A phenylalanine near the end of the target chain marks this binding site, and several side chains from one binder helix close around it. Beside it run helical surfaces that mix leucines with acidic residues. The target is the ubiquinol-cytochrome C reductase hinge domain-containing protein from Bdelloidea, possibly just one domain of it.

Target sequence: MGIGGHKYHFNEAHIEKEMKGIGDTDPLTKLKEVCGNEPACDHYKQRLQQCTDRVNSKPWTKETCNEELLDFLHCVDECWSPHIFKYLK

Starting minibinder, 91 residues: MIDKIDKIKDIIAPAIKFIEDAFKDENNKDPIEQLKKLIQLYIDLYKDLREILRSIDGNENKQEYLDELVIFREGFEDVIDEKLRKLKFVN

Predicted structure:
């Protein structure tokens, strides 16, 4: 279940395909990377990037992008968490 | 205003205790099932905290609450990552 009751729709077939090519790469790190590129998380990634660019353009501010970061990471966490257990012995 | 910070900390404290108790469970008969519960708690907890954060949109202290939540999430993620790596991944 996504933020605010909205359900994320991940492309499960694409995630599985990307994970087949990992070789010796750490599955947890790779799965988080693949999930971070899922279209379902693009809105949150873009909001985070826009906030980051705005904050970095200022010489001094108390503003942080932690809300945008947490929203993006929650989307990524919803993506990888159901898949990680197939990569454990 | 101060009440909202206390409310956020009151929600986080039981999750921290659950993590600590999970680390101390020496009779760990099903480490995969324990880890699934930890991950689900981690994901569900943010959903609950997000509702509180929405109720304080426009509050001048919201950034402070968000900073605390980032610290909490990082700690929770570290615990999950450590437990996952102890179970050894299939290459």
């Amino acid at each position: 279940m996504g933020i605010g009751g909205h359900k994320y729709h991940f492309n499960e077939a694409h995630i599985e395909k990307e994970m087949k090519g990992i070789g010796d790469t750490d599955p947890l790190t790779k799965l988080k990377e693949v999930c971070g590129n899922e279209p379902a998380c693009d809105h949150y990634k873009q909001r985070l990037q826009q906030c980051t660019d705005r904050v970095n353009s200022k010489p001094w501010t108390k503003e942080t992008c932690n809300e945008e970061l947490l929203d993006f990471l929650h989307c990524v966490d919803e993506c990888w968490s159901p898949h990680i257990f197939k990569y454990l012995k | 205003m101060i009440d909202k910070i206390d409310k956020i900390k009151d929600i986080i404290a039981p999750a921290i205790k659950f993590i600590e108790d999970a680390f101390k469970d020496e009779n760990n008969k099903d480490p995969i099932e324990q880890l699934k519960k930890l991950i689900q708690l981690y994901i569900d907890l943010y959903k609950d905290l997000r509702e509180i954060l929405r109720s304080i949109d426009g509050n001048e202290n919201k950034q402070e609450y968000l900073d605390e939540l980032v610290i909490f999430r990082e700690g929770f993620e570290d615990v999950i990552d450590e437990k996952l790596r102890k179970l050894k991944f299939v290459n």

Every structure and outcome here is computed, and none has been confirmed by experiment.

The binder's second helix covers that phenylalanine, the target's F85, with I32, L35, K36 and I39. Its third helix runs from the target's N66 and L70 to its L28 and L88. Each mutant is made from the baseline, the best design so far, and compared with it.

The first mutant combines K47Q, K62L and R85V, and it appears to hurt predicted binding badly. Each edit removes a positive charge that pairs with a target acid: K47 with E78, K62 with E67 and R85 with D26. The glutamine only grazes the target's H74, and the leucine and valine find no lasting partner. Lost charge pairing is a plausible cause, though no single edit can be blamed.

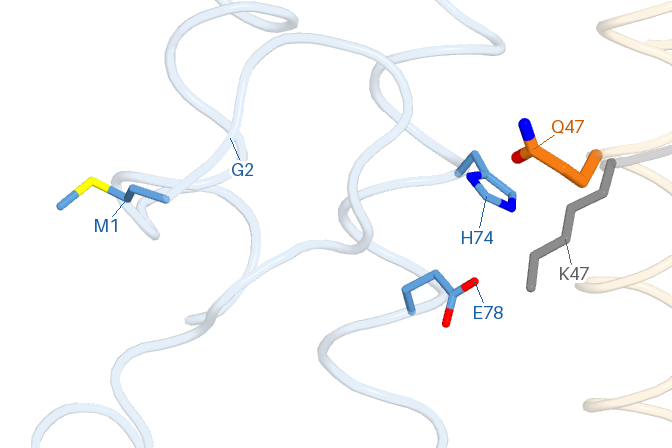
K47Q near the target's H74 and E78, with the old side chain gray, the new one orange and target residues blue. The close-ups each come from a single predicted structure, whose polar contacts are dashed; the discussion ignores those that don't recur across predictions.

Consider next F89L, which leaves predicted binding about the same. In the binder's tail, the phenylalanine lies against the target's P27, L28, I84, Y87 and L88. Leucine gives up P27 and Y87 but keeps the rest, suggesting that a smaller hydrophobic side chain covers this patch adequately.

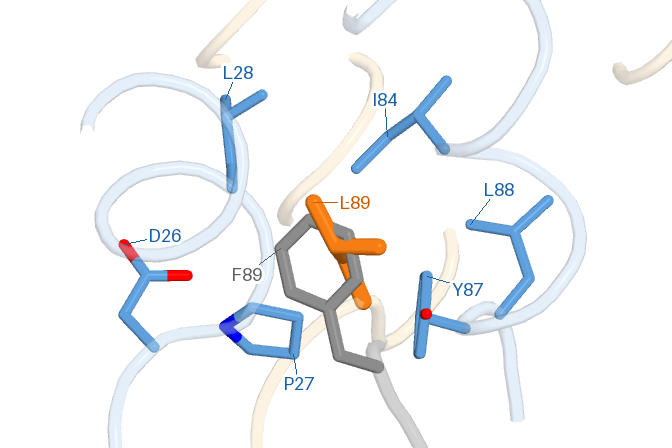
F89L beside the target's P27, L28, I84, Y87 and L88.

With L35P, Q63L and R85Y, modelled binding holds. Proline, although usually awkward in a helix, still rests on the target's F85. L63 loses the hydrogen bond to the target's T64, and Y85 loses the salt bridge to its D26. That bridge is evidently dispensable in this combination, but the starting design remains the baseline.

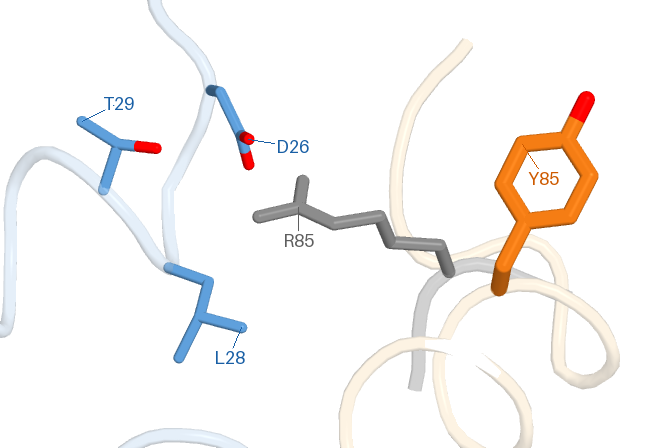
R85Y near the target's D26, L28 and T29.

After K36W, E77T and L84Y, predicted affinity is maintained. Tryptophan takes over the lysine's contact with the target's F85, while threonine forfeits a salt bridge to its K32. Tyrosine keeps the leucine's contacts with the target's L28, I84 and L88, reaches P27 and hydrogen-bonds to the backbone of I84. Gains and losses may cancel.

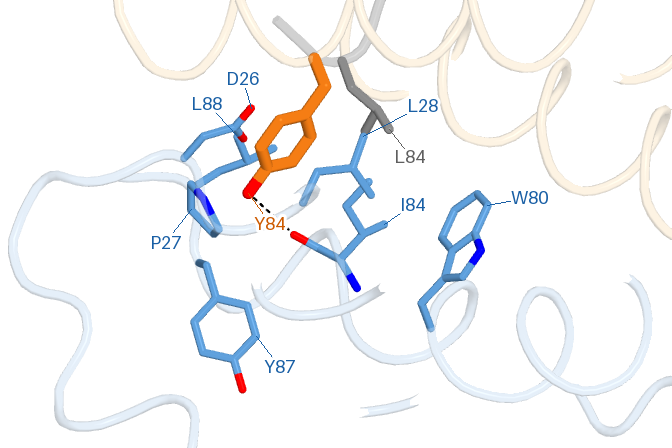
L84Y among the target's P27, L28, I84 and L88.

In the mutant carrying I43V, L66H and L84E, the computed interaction is essentially unaffected. The shorter V43 draws back from the target's D77 and E78, while H66 extends its reach from the target's E67 to N66 and L70. E84 still touches the target's L28 and L88, but brings a negative charge close to its D26. The contacts do not explain why this is tolerated.

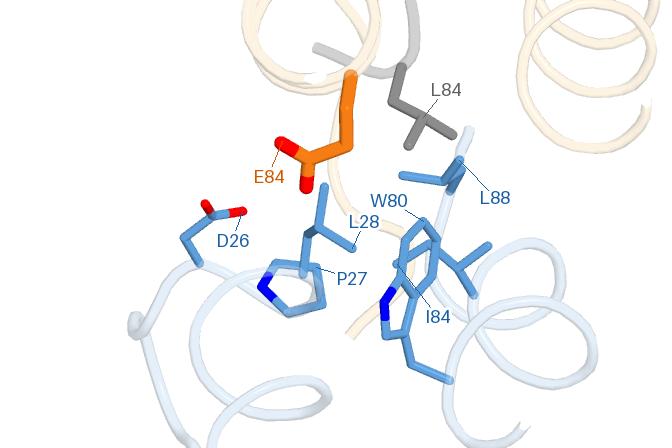
L84E near the target's D26, L28 and L88.

Introducing K88Y leaves expected affinity about where it is. The lysine's hydrogen bond to the target's K89 runs from backbone to backbone, so it survives the change of side chain. The new ring leans on the target's L88, but the binder's neighboring L87, F89 and V90 give up contacts, perhaps offsetting the gain.

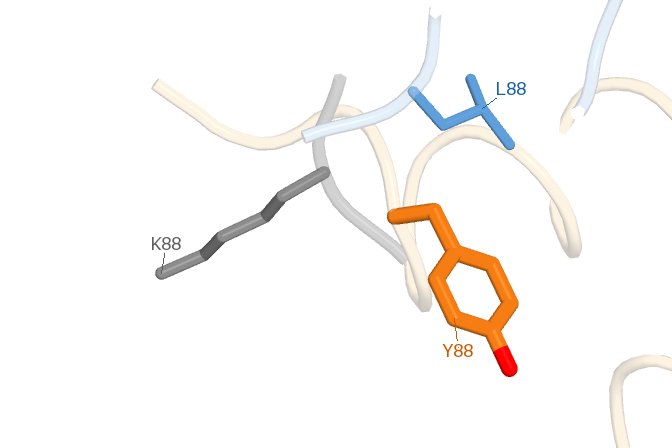
K88Y beside the target's L88.

Together, Y42H, D67L and E77D seem not to matter for predicted binding. Histidine preserves the tyrosine's hydrogen bond to the target's D77, whereas L67 drops the one to its N66. The shortened acid at binder position 77 still pairs with the target's K32, although it sits near the like-charged target D77, and the binder's D81 loses its own bridge to K32.

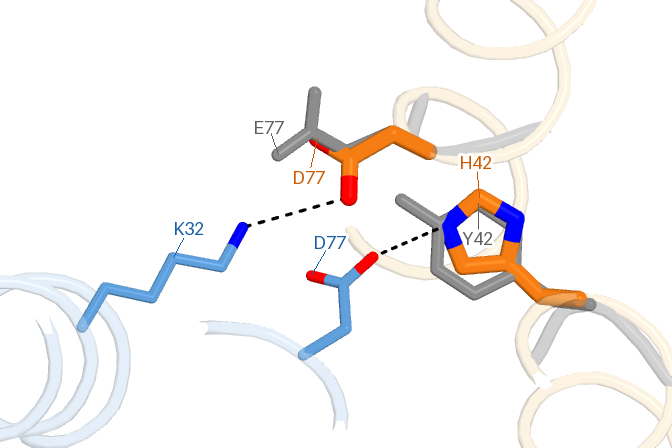
E77D and Y42H with the target's K32 and D77.

Now take K88W, which makes no clear difference to modelled binding. Tryptophan spreads over the target's P27, L88 and K89 in place of the lysine's backbone hydrogen bond, but the binder's F89 loses touch with the target's P27 and L28. As with tyrosine, the ring appears to trade one contact for another.

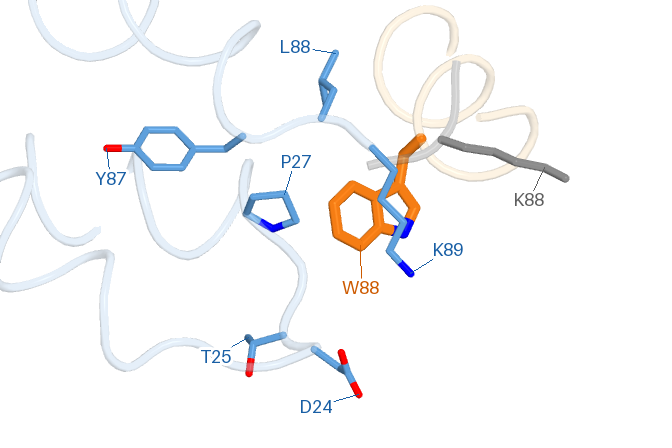
K88W against the target's P27, L88 and K89.

With E74F, predicted binding improves. The glutamate has no stable partner on the target, whereas phenylalanine settles against the target's L69 and L73. Covering these leucines with a nonpolar ring is the likely source of the gain, which comes even as the binder's Y46 loses its hydrogen bond to the target's D71. This single edit is carried forward as the new baseline.

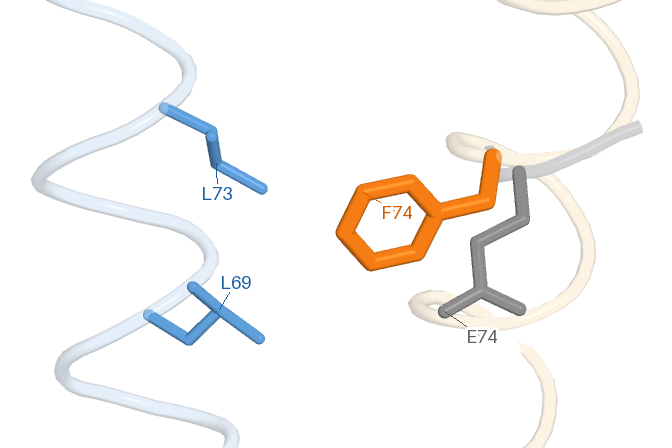
E74F against the target's L69 and L73.

Following L84V, computed affinity decreases. In the new baseline, the leucine reaches the target's L28, W80, I84 and F85, while valine touches only L28. It is probably too short to span this hydrophobic patch. Glutamate also makes limited contact here and is tolerated, but in the earlier baseline and alongside other edits.

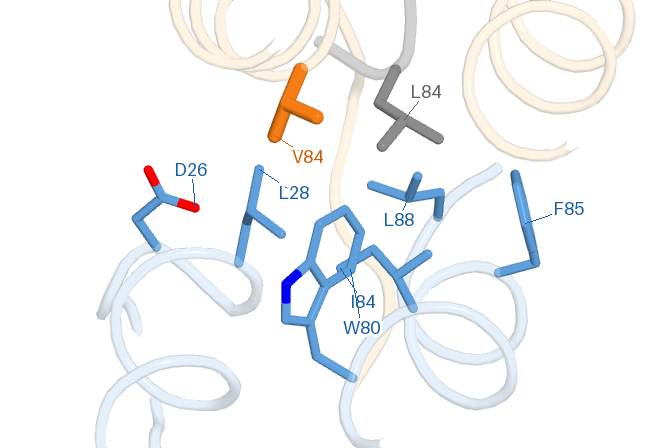
L84V near the target's L28, W80, I84 and F85.

When E51S, V70L and D81Y are combined, the modelled interaction suffers greatly. Binder position 51 has little contact before or after. Leucine adds the target's L69 to the valine's contacts with N66 and L70. Tyrosine stays on the target's L28 but replaces the salt bridge to K32 with hydrogen bonds to K32 and T29. Lost charge or crowding may contribute, though the contacts offer no clear explanation.

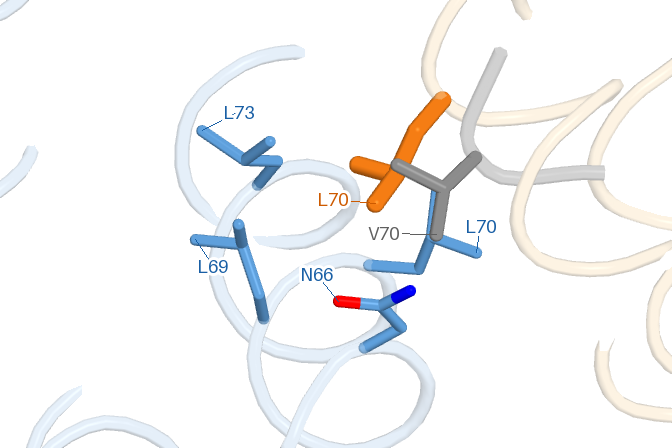
V70L beside the target's N66, L69 and L70.

Introducing E51W, F74I and I80L lowers predicted affinity. W51 finds no lasting partner, and L80 makes firmer contact with the target's W80. Isoleucine at position 74 fails to reach the target's L69 and L73. Although the edit is not isolated, this fits the earlier result with phenylalanine and suggests that the position needs reach as well as hydrophobicity.

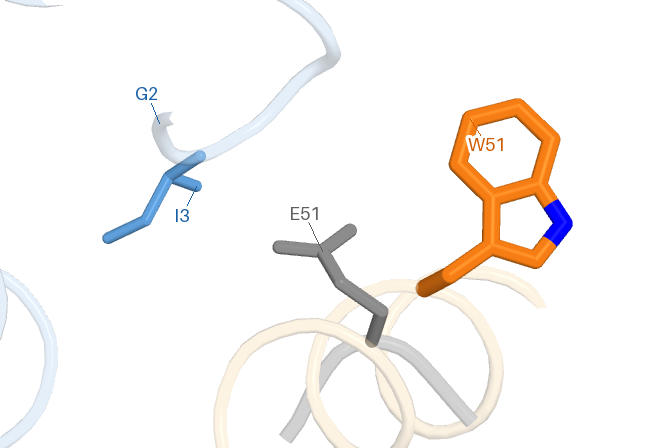
E51W near the target's G2 and I3.

The set D48N, R50Y and K88Q appears very damaging to computed binding. R50 forms salt bridges with the target's E67 and D71. Tyrosine keeps a hydrogen bond to D71 and touches the target's I3 and L70, but offers these acids no countercharge. N48 loses only a faint contact, and Q88 loses the backbone bond to the target's K89. The arginine is the likeliest, though unproven, cause.

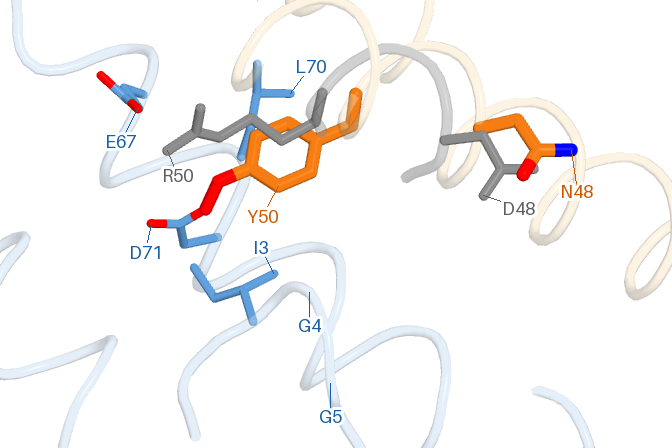
R50Y and D48N near the target's I3, E67, L70 and D71.

Turn to R73N, D81S and N91D, which sharply weaken predicted binding. Arginine both lies along the target's L73 and pairs with its D77, whereas the short asparagine only brushes L73. Serine loses the aspartate's contacts with the target's L28 and K32, and position 91 stays out of contact. Either of the first two edits could account for the drop.

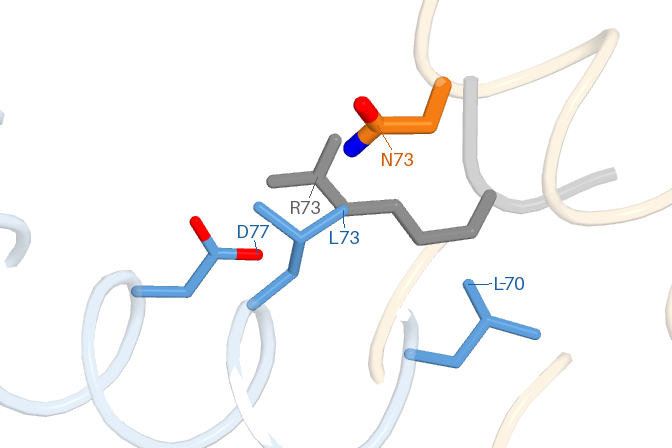
R73N near the target's L70, L73 and D77.

With V70I, expected binding holds. Like leucine before it, isoleucine keeps the target's N66 and L70 and adds L69. The extra contact brings no evident benefit, so valine seems sufficient and stays in the baseline.

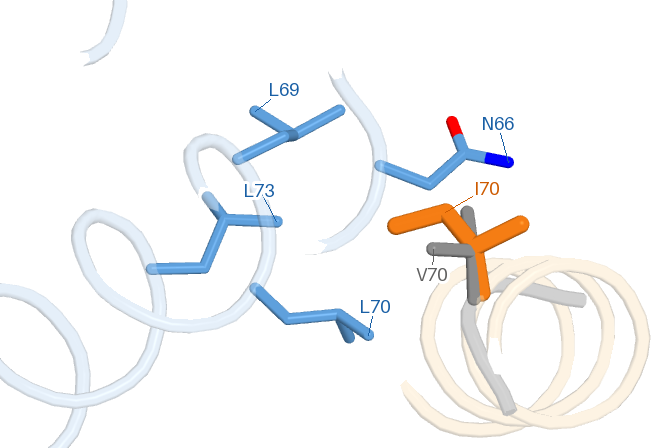
V70I beside the target's N66, L69 and L70.

After D44E, R85T and L87V, modelled affinity falls. E44 is no longer close to the target's like-charged E78, and V87 keeps the leucine's contact with the target's L88. Threonine loses the arginine's hold on the target's D26 and L28. That is the most visible loss, but the earlier tolerance of R85Y cautions against blaming it alone.

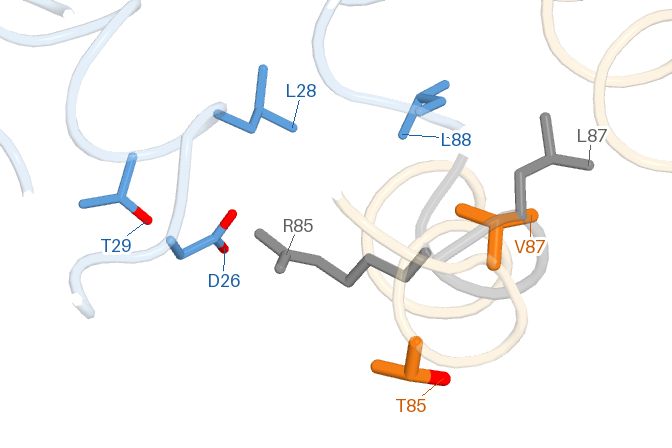
R85T and L87V with the target's D26, L28 and L88.

In the mutant with L66M, V70L and R85M, the predicted interaction suffers heavily. Methionine 66 stays on the target's E67, the new leucine again adds the target's L69, and methionine 85 lets go of its D26 and L28. The binder's K62 also loses its bridge to the target's E67. Both mutants containing V70L fare badly, perhaps because leucine's shape fits less well than valine's or isoleucine's, but it is never tried alone.

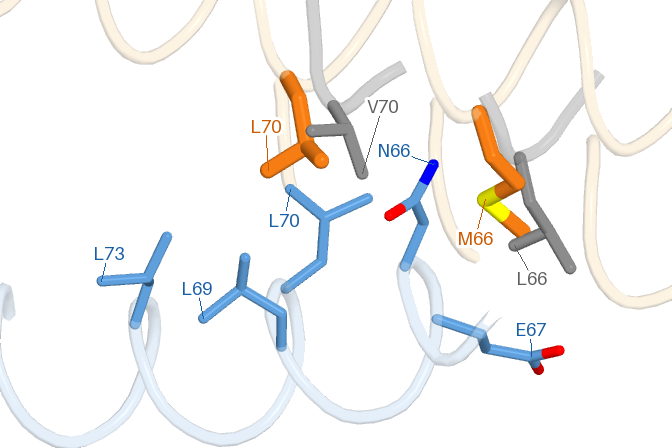
V70L and L66M near the target's N66, E67, L69 and L70.

Introducing I43P, L84I and K88I raises predicted affinity. Proline gives up contact with the target's D77 and E78, while its backbone hydrogen-bonds to the target's H74 and the binder's nearby I39 and Q40 engage the target's S81. Unlike valine, isoleucine at position 84 retains the target's W80 and I84 as well as L28. The isoleucine at 88 covers the target's P27 and Y87. The credit belongs to the group, and all three edits are kept.

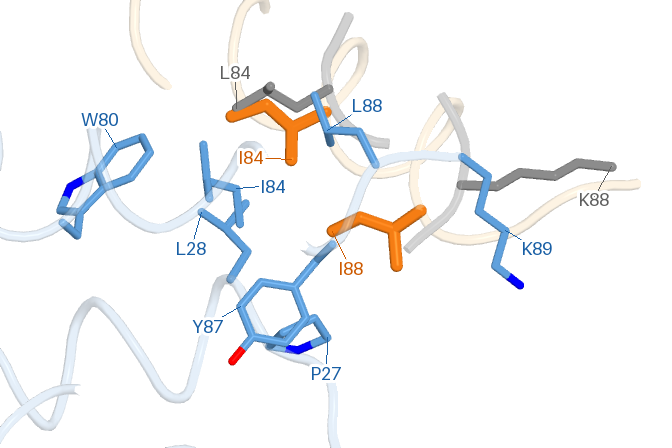
L84I and K88I among the target's P27, L28, W80, I84 and Y87.

This mutant is the best design overall. It carries I43P, E74F, L84I and K88I, has a confidently modelled interface and is predicted to bind far better than the start.

Final sequence: MIDKIDKIKDIIAPAIKFIEDAFKDENNKDPIEQLKKLIQLYPDLYKDLREILRSIDGNENKQEYLDELVIFRFGFEDVIDEKIRKLIFVN

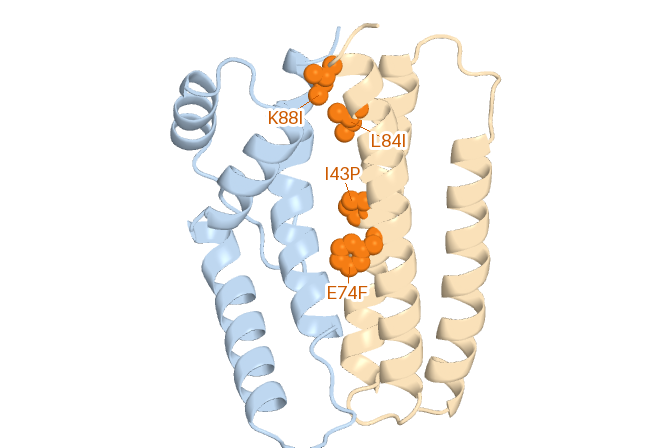
The final complex, with the target pale blue, the binder pale orange and side chains that differ from the start as orange spheres.

For this target, the predictions favor hydrophobic coverage flanked by matched charges. The clearest preference is for phenylalanine at binder position 74, over the target's L69 and L73. Position 84 does well with leucine or isoleucine reaching the target's L28, W80 and I84, and position 70 with valine or isoleucine against its L70. Binder residues 32, 35, 36 and 39 supply nonpolar surface around the target's F85. Proline at 43 and isoleucine at 88 are supported only as part of their group.

Among the charges, the predictions favor keeping R50 opposite the target's E67 and D71, R73 opposite its D77 and D81 opposite its K32, with weaker support for the binder's K47, K62 and R85. All of this charge evidence comes from combined edits. They disfavor valine at 84 and stripping several salt bridges at once, and they cast doubt on leucine at 70 and isoleucine at 74. A large aromatic ring at 88 brings no predicted gain.